# Nanobody variants against Yarrowia YALI0F30899p

Target, YALI0F30899p from Yarrowia: MTHHKNNNKDNHDDELYIEVYQKYLEKAQRLIDEHKVLVVALSWSDACEEIKTCLQTIKGELEPFYLELDKEEAMDRVELQKAFVEITSSNAIPSVFVKGKHIGSGEEVMELFHDKKLSEVLAKAGVELPK

Starting nanobody, numbered sequentially along the chain: EVQLVESGGGLVQPGGSLRLSCAASGFTISYLTMSWVRQAPGKGLEWIGRIPVNGDTDYNPSLESLVTISRDNSKNTLYLQMNSLRAEDTATYYCARNKLGQPAPGISAIGYWGQGTTVTVSS

In silico complex, binder last:
């Protein structure tokens, strides 16, 4: 009979790391909660520039915070990226949060914009928009 | 010290239901993806499903109608509800924690394994 080998000793690095990992999950969550609009971004990405342009059309109410991971120190970049992947179950960048809710990747937000549904989604997330 | 301790296994009749529990210690289960896996006697590992941080559970399509994964964050405990059990569901069931930052489905994403609890479906 074949029994799955349970050799969790080989995962010792994960145990030493878990406190750091949890601190970065908490940091990522604080960033999500502190900003009406948080965009997890890369400063060199065309997709992120597209999102910036898109959000500019929604004047006066958003003031998005762009967390540009490539400008973070190396440990913060790596650990925050892992944390956002864990929170969203997605490795997509850009990633957009509104009033604490993940509304989608850059592609999903641009699709909502092109389908003229983005304002409705923002309103459902709790952002008041001018008519 | 990280531990995952499964319980609730045992003998159950065909057609019956069973809820397995997995008590976690040494980490907080709501911060990462938790999974269930099983291994029938003489067979390979079969991924059952996962519950990620956002709570959007995902299941092996062949098992989706038979299982439900849930968690109770206040008890730091993961659950597997199984219904309409068949003899082919006889297996050792493992609670598992995904590798940190890897909420993906499947065996390759698993980083820490429980001891397993045995379920026998037989009259």
């Amino acid at each position: 009979m074949t029994h799955h080998k349970n050799n969790n000793k080989d995962n010792h690095d994960d145990e030493l790391y878990i406190e750091v990992y949890q601190k970065y999950l908490e940091k990522a969550q604080r960033l999500i909660d502190e900003h009406k609009v948080l965009v997890v971004a890369l400063s060199w990405s065309d997709a992120c520039e597209e999102i910036k342009t898109c959000l500019q059309t929604i004047k006066g109410e958003l003031e998005p915070f762009y967390l540009e991971l490539d400008k973070e120190e190396a440990m913060d970049r790596v650990e925050l990226q892992k944390a956002f992947v864990e929170i969203t179950s997605s490795n997509a960048i850009p990633s957009v949060f509104v009033k604490g809710k993940h509304i989608g990747s850059g592609e999903e937000v641009m699709e909502l914009f092109h389908d003229k549904k983005l304002s409705e989604v923002l309103a459902k997330a709790g952002v008041e928009l001018p008519k | 010290e990280v531990q995952l301790v499964e319980s609730g296994g045992g003998l159950v009749q065909p057609g019956g239901s069973l809820r397995l529990s997995c008590a976690a210690s040494g980490f907080t289960i709501s911060y990462l993806t938790m999974s269930w896996v099983r291994q029938a006697p003489g067979k390979g590992l079969e991924w059952i499903g996962r519950i990620p941080v956002n709570g959007d559970t995902d299941y092996n399509p062949s098992l989706e109608s038979l299982v439900t994964i849930s968690r109770d964050n206040s008890k730091n405990t993961l659950y597997l509800q199984m219904n309409s059990l068949r003899a082919e569901d006889t297996a050792t069931y493992y609670c598992a924690r995904n590798k940190l930052g890897q909420p993906a489905p499947g065996i390759s994403a698993i980083g820490y394994w429980g001891q397993g609890t045995t379920v026998t479906v037989s009259s």

All structures and binding outcomes were computed rather than measured.

## T33N

Under T33N, predicted binding to the target was worse. This CDR1 replacement exchanged a branched, hydroxyl-bearing side chain for an amide. Neither the start nor the candidate could be placed reliably on the target, so contacts could not explain the loss. The start remained the working design.

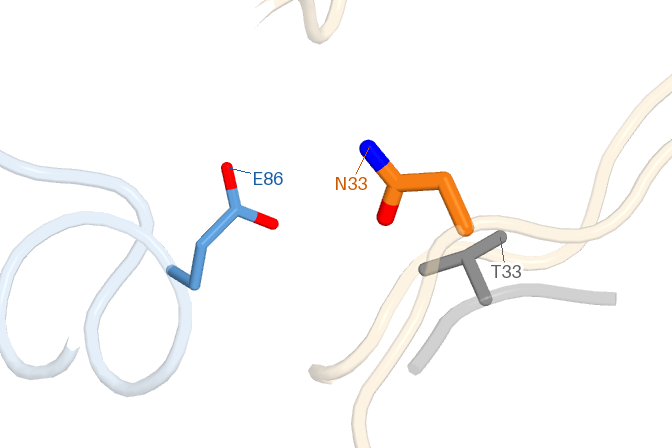
Binder T33N with target E86, showing the old side chain in gray, the new one in orange and the target in blue. Throughout, dashed lines are the polar contacts of just the one model drawn; some don't hold up in repeat predictions, and the text doesn't count them.

## L100D/Y112N

The modelled interface after L100D/Y112N was plausibly less stable. Both CDR3 replacements traded bulky side chains for smaller, more polar ones, which usually cost more to bury. With the binding geometry still uncertain, I could not assign the loss to either, and neither was kept.

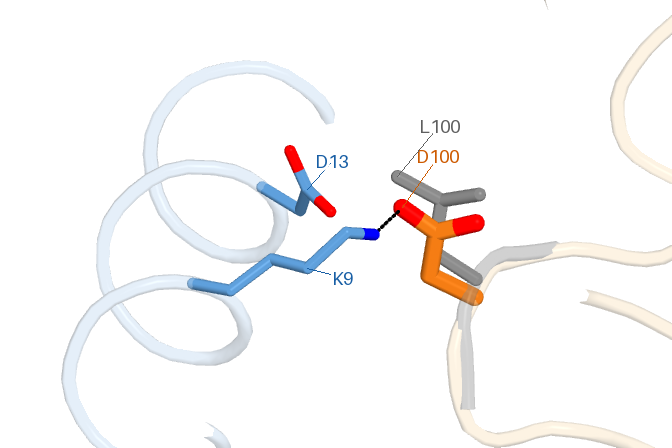
Binder L100D with target K9 and D13, the old binder superimposed on the new pose.

## G101P

My read on the G101P prediction was a probable loss in affinity. Proline restricts the backbone and removes its amide hydrogen, so CDR3 may have needed the freedom of glycine here. There was no dependable pose to check this against, and G101 stayed.

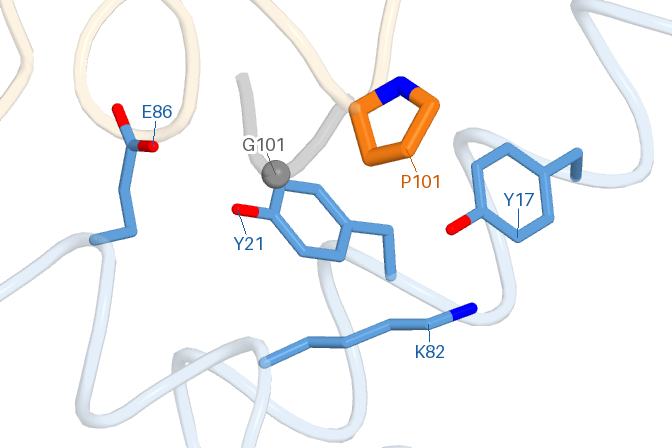
Binder G101P with target Y17, Y21, K82 and E86.

## P52Q/Y112R

Within the binder, P52Q/Y112R decreased predicted affinity for the target. It lifted a backbone constraint in CDR2 and put a positive charge in place of a CDR3 aromatic ring. The placement on the target remained unresolved, as did the cause, and the working design was unchanged.

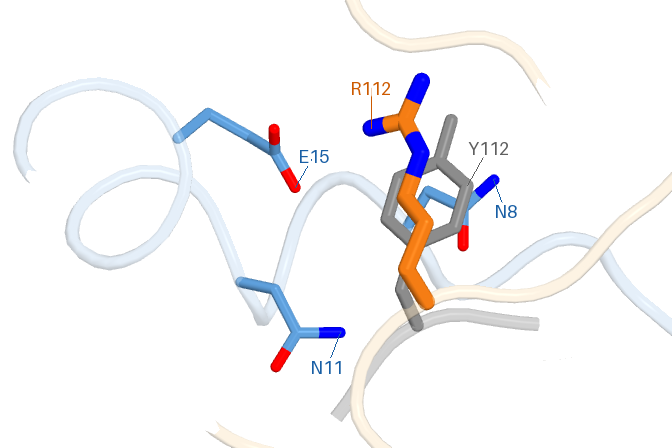
Binder Y112R with target N8, N11 and E15.

## Y31H/G101M

Under Y31H/G101M, computed binding was weaker. CDR1 received a smaller ring, and CDR3 a long side chain where it had none. Again there were no trustworthy contacts to interpret, and the pair was dropped.

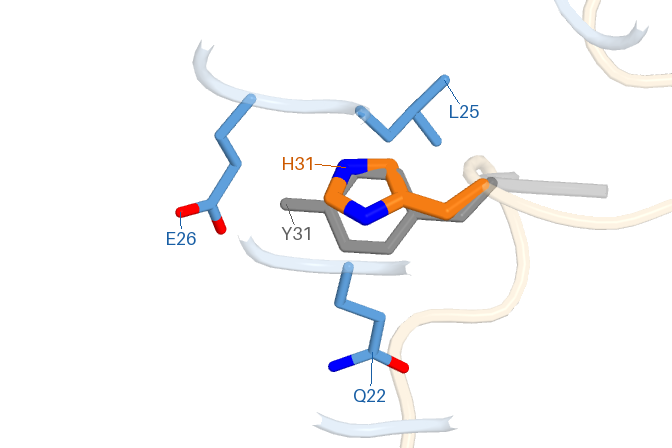
Binder Y31H with target Q22, L25 and E26.

## V53L/L100P

The modelled interface after V53L/L100P was plausibly far more stable, and the nanobody now took a well-defined position on the target. In CDR2, L53 rested against target E86 and I87. In CDR3, P100 lay against Y17, I18 and Y21, a largely hydrophobic patch on a target helix.

Leucine reaches farther than valine, and proline may have held CDR3 in a suitable shape while offering a nonpolar ring for packing. Their contributions could not be separated. This candidate became the working design.

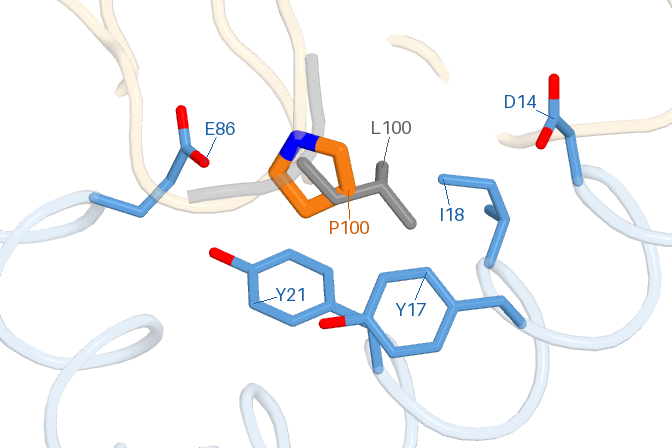
Binder L100P with target D14, Y17, I18, Y21 and E86.

## F27W/N54R

I read the F27W/N54R prediction as a probable loss in affinity. In CDR1, F27 had grazed target Q22, whereas the larger W27 held no consistent contact. In CDR2, N54 had only brushed target I87, T88 and S89, while R54 packed against I87 and hydrogen-bonded to Q29. A poor fit for tryptophan, or the cost of immobilizing arginine, may have outweighed those additions. Neither replacement was retained.

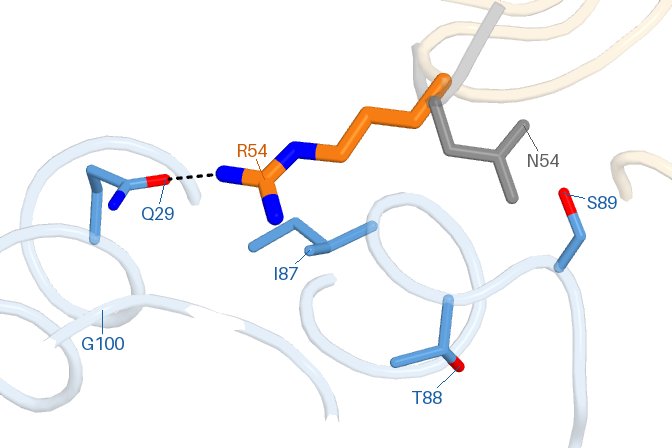
Binder N54R with target Q29, I87, T88 and S89.

## G111H

The G111H replacement sharply decreased the binder's predicted affinity. G111, in CDR3, had made glancing contact with target N8, while H111 lay against target D14 and hydrogen-bonded to it. However, binder framework residue W113 lost its packing against target H4. I inferred that accommodating histidine disturbed the base of CDR3 at a cost the new bond could not repay. G111 stayed.

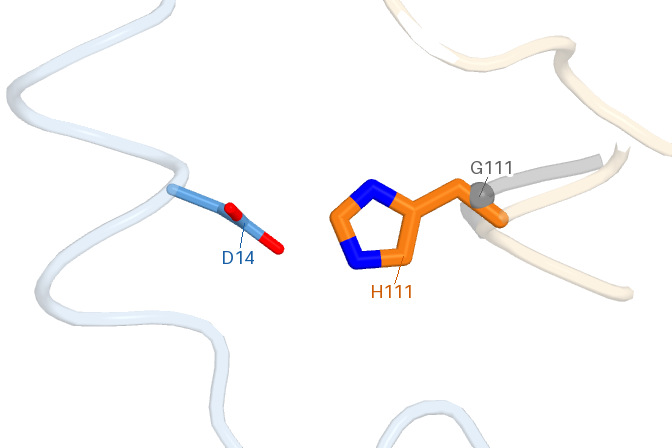
Binder G111H with target D14.

## L53V/P103L

Under L53V/P103L, predicted binding was far worse. The shorter V53 kept target E86 but no longer reached I87. In CDR3, L103 retained the contacts of proline with target V85 and S89 and added S90 and N91, yet binder G101 lost its backbone hydrogen bond to target Y21. Lost hydrophobic packing, a reshaped loop or both could have been responsible. The working design kept L53 and P103.

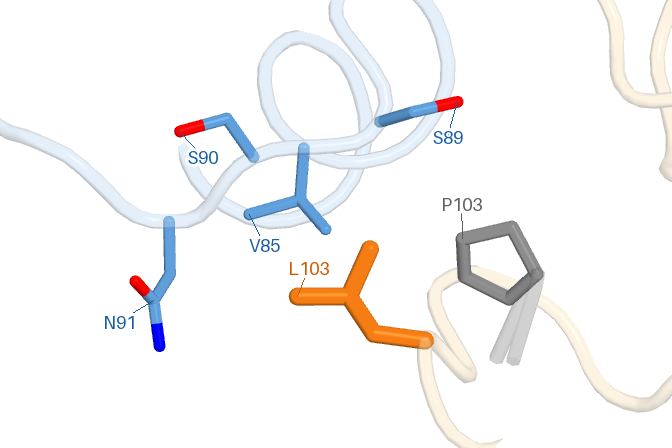
Binder P103L with target V85, S89, S90 and N91, the old binder superimposed on the new pose.

## L32F/L53Y

After L32F/L53Y, the computed interface was plausibly more stable. In CDR1, F32 covered target I18 and Y21 as leucine had, and extended to Q22. Y53 preserved the packing against target E86 and I87, added L25 and hydrogen-bonded to Q29.

Tyrosine seemed suited to bridging these two helical stretches, with a ring for their nonpolar surfaces and a hydroxyl for the polar edge. Either aromatic replacement could have supplied the gain, and both entered the working design.

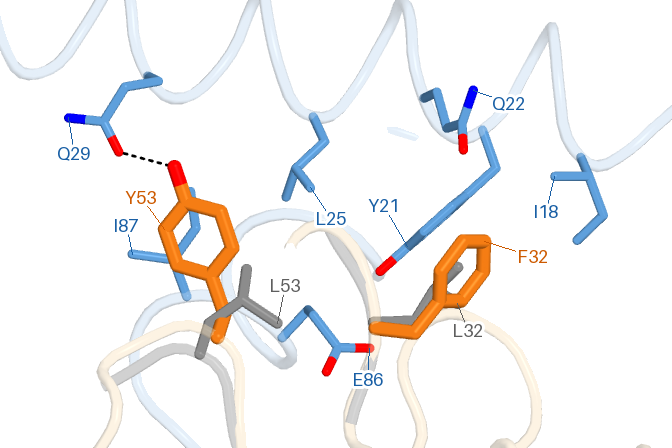
Binder L32F/L53Y with target I18, Y21, Q22, L25, Q29, E86 and I87.

## P100F

My read on P100F was a probable gain in predicted affinity. In the working design, P100 touched target Y17 and Y21, while F100 engaged both and I18 as well. The binder's contacts around target I18 were redistributed, with F27 gaining packing there as F32 and R97 lost theirs.

The broad phenyl ring probably covered this aromatic and aliphatic patch more fully, and the rigidity of proline appeared dispensable in this background. F100 was carried forward.

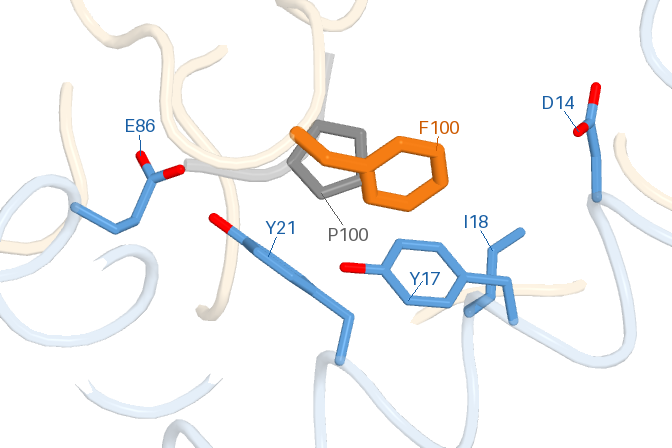
Binder P100F with target D14, Y17, I18, Y21 and E86.

## G101L/P103L

Within the binder, G101L/P103L greatly decreased expected affinity. G101 had hydrogen-bonded through its backbone to target Y21, and P103 had sat against target V85 and S89. With leucine at both positions, the nanobody could no longer be placed with confidence. Glycine and proline both strongly influence loop geometry, so I suspected a change in CDR3 shape. The candidate was set aside.

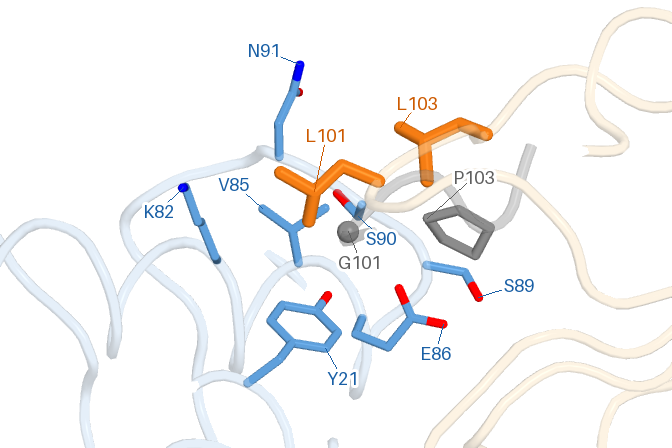
Binder G101L/P103L with target Y21, K82, V85, E86, S89, S90 and N91.

## F100I/Y112S

Under F100I/Y112S, modelled binding was worse. I100 held target Y17 and Y21 but gave up I18, and S112 had no lasting contact where Y112 had leaned on target N8. Elsewhere, binder V2 lost its packing and backbone hydrogen bond with target E15, and binder T28 lost its backbone bond to target Q22.

New backbone bonds from binder E1 to target E15 and binder Y31 to target Y21 apparently did not compensate, nor did the return of binder F32 to target I18. The smaller side chains may have let the nanobody shift. Both aromatics stayed.

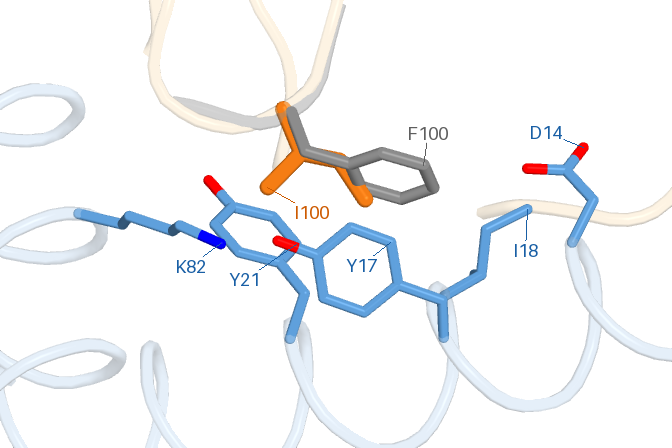
Binder F100I with target D14, Y17, I18, Y21 and K82.

## K99I/F100P

The predicted interface after K99I/F100P was plausibly much less stable. CDR3 position 99 only skimmed target E86 with either residue, although isoleucine removed a positive charge near that acid. P100 kept target Y21 and met K82, but lost Y17 and I18.

Binder V2 and T28 again lost their links to target E15 and Q22, while binder Y31 gained a backbone bond to target Y21 and binder F32 regained target I18. Poorer coverage of the hydrophobic patch and the missing charge may both have mattered. Neither replacement was kept.

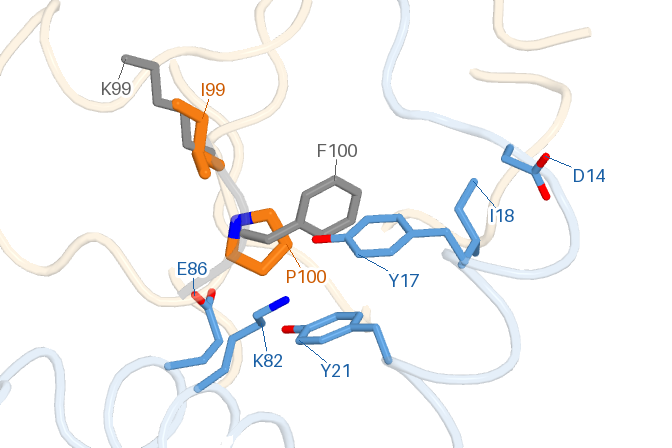
Binder K99I/F100P with target D14, Y17, I18, Y21, K82 and E86.

## F100P/G101L

I read the F100P/G101L prediction as a probable large loss in affinity. P100 still touched target Y17, I18 and Y21. L101 exchanged glycine's backbone hydrogen bond to target Y21 for one to E86, and packed against K82 and V85. Binder V2 let go of target E15, and binder F32 and R97 took over from F27 at target I18.

These exchanges did not clearly explain so large a drop, though leucine may have strained a turn that suited glycine. The working design was unchanged.

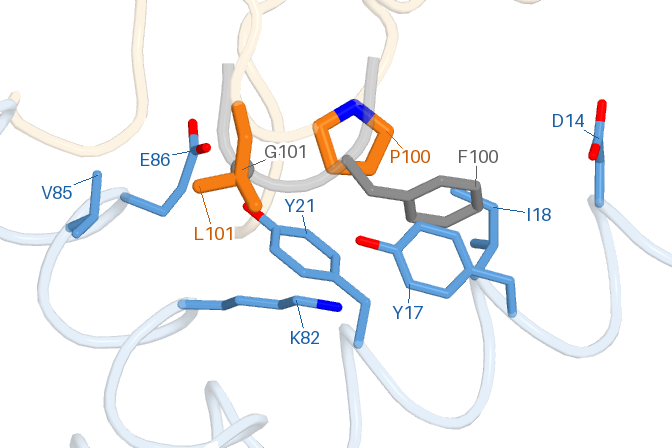
Binder F100P/G101L with target D14, Y17, I18, Y21, K82, V85 and E86.

## R97E/Y112F

The R97E/Y112F pair steeply decreased the binder's computed affinity. In CDR3, R97 had lightly touched target I18 and Y112 had packed against target N8, but the candidate had no reliable pose. Reversing the charge may have disturbed the loop or repelled the acidic target stretch around D14 and E15. A role for the missing tyrosine hydroxyl could not be excluded, and the pair was dropped.

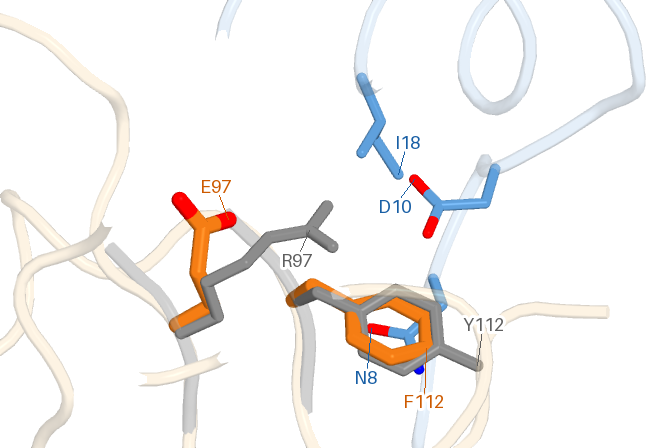
Binder R97E/Y112F with target N8, D10 and I18, the variant superimposed on the earlier design's pose.

## The final design and what the predictions favored

The best design overall carried L32F/V53Y/L100F relative to the start, with far better predicted binding and a confidently modelled interface.

Final sequence: EVQLVESGGGLVQPGGSLRLSCAASGFTISYFTMSWVRQAPGKGLEWIGRIPYNGDTDYNPSLESLVTISRDNSKNTLYLQMNSLRAEDTATYYCARNKFGQPAPGISAIGYWGQGTTVTVSS

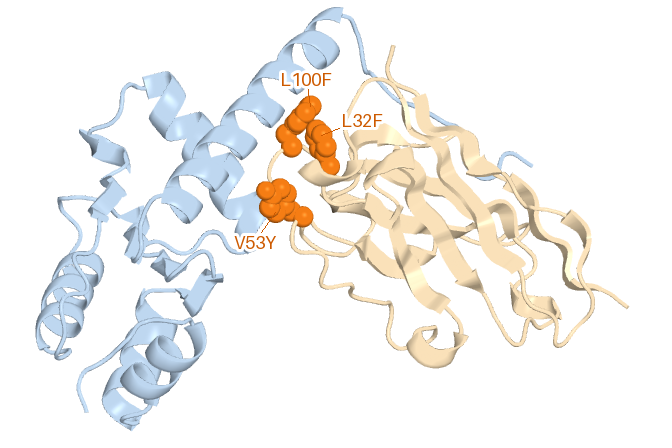
The whole final complex, with the target in pale blue, the binder in pale orange and side chains that differ from the start as orange spheres.

The predictions favored aromatic side chains against the target's helices. Binder F100 covered target Y17, I18 and Y21, and was the only favorable replacement tested alone. Binder F32 met target Y21 and Q22, while binder Y53 spanned target L25, E86 and I87 and hydrogen-bonded to Q29.

Around this center, the model favored hydrogen-bonding side chains, with binder Y31 bonding to target E26 and binder T33 to target E86. Binder V2, F27 and T28 held target E15, I18 and Q22, respectively. The aromatic binder residues Y94, Y112 and W113 engaged the target's N-terminal loop at H4 and N8.

In CDR3, the predictions favored keeping glycine at 101 and 111, proline at 103, tyrosine at 112 and positive charges at 97 and 99, although only the glycines among these were tested singly. They argued against adding side chains at those glycines, shrinking residues 53 or 100, and accepting a new local contact at the expense of established ones elsewhere.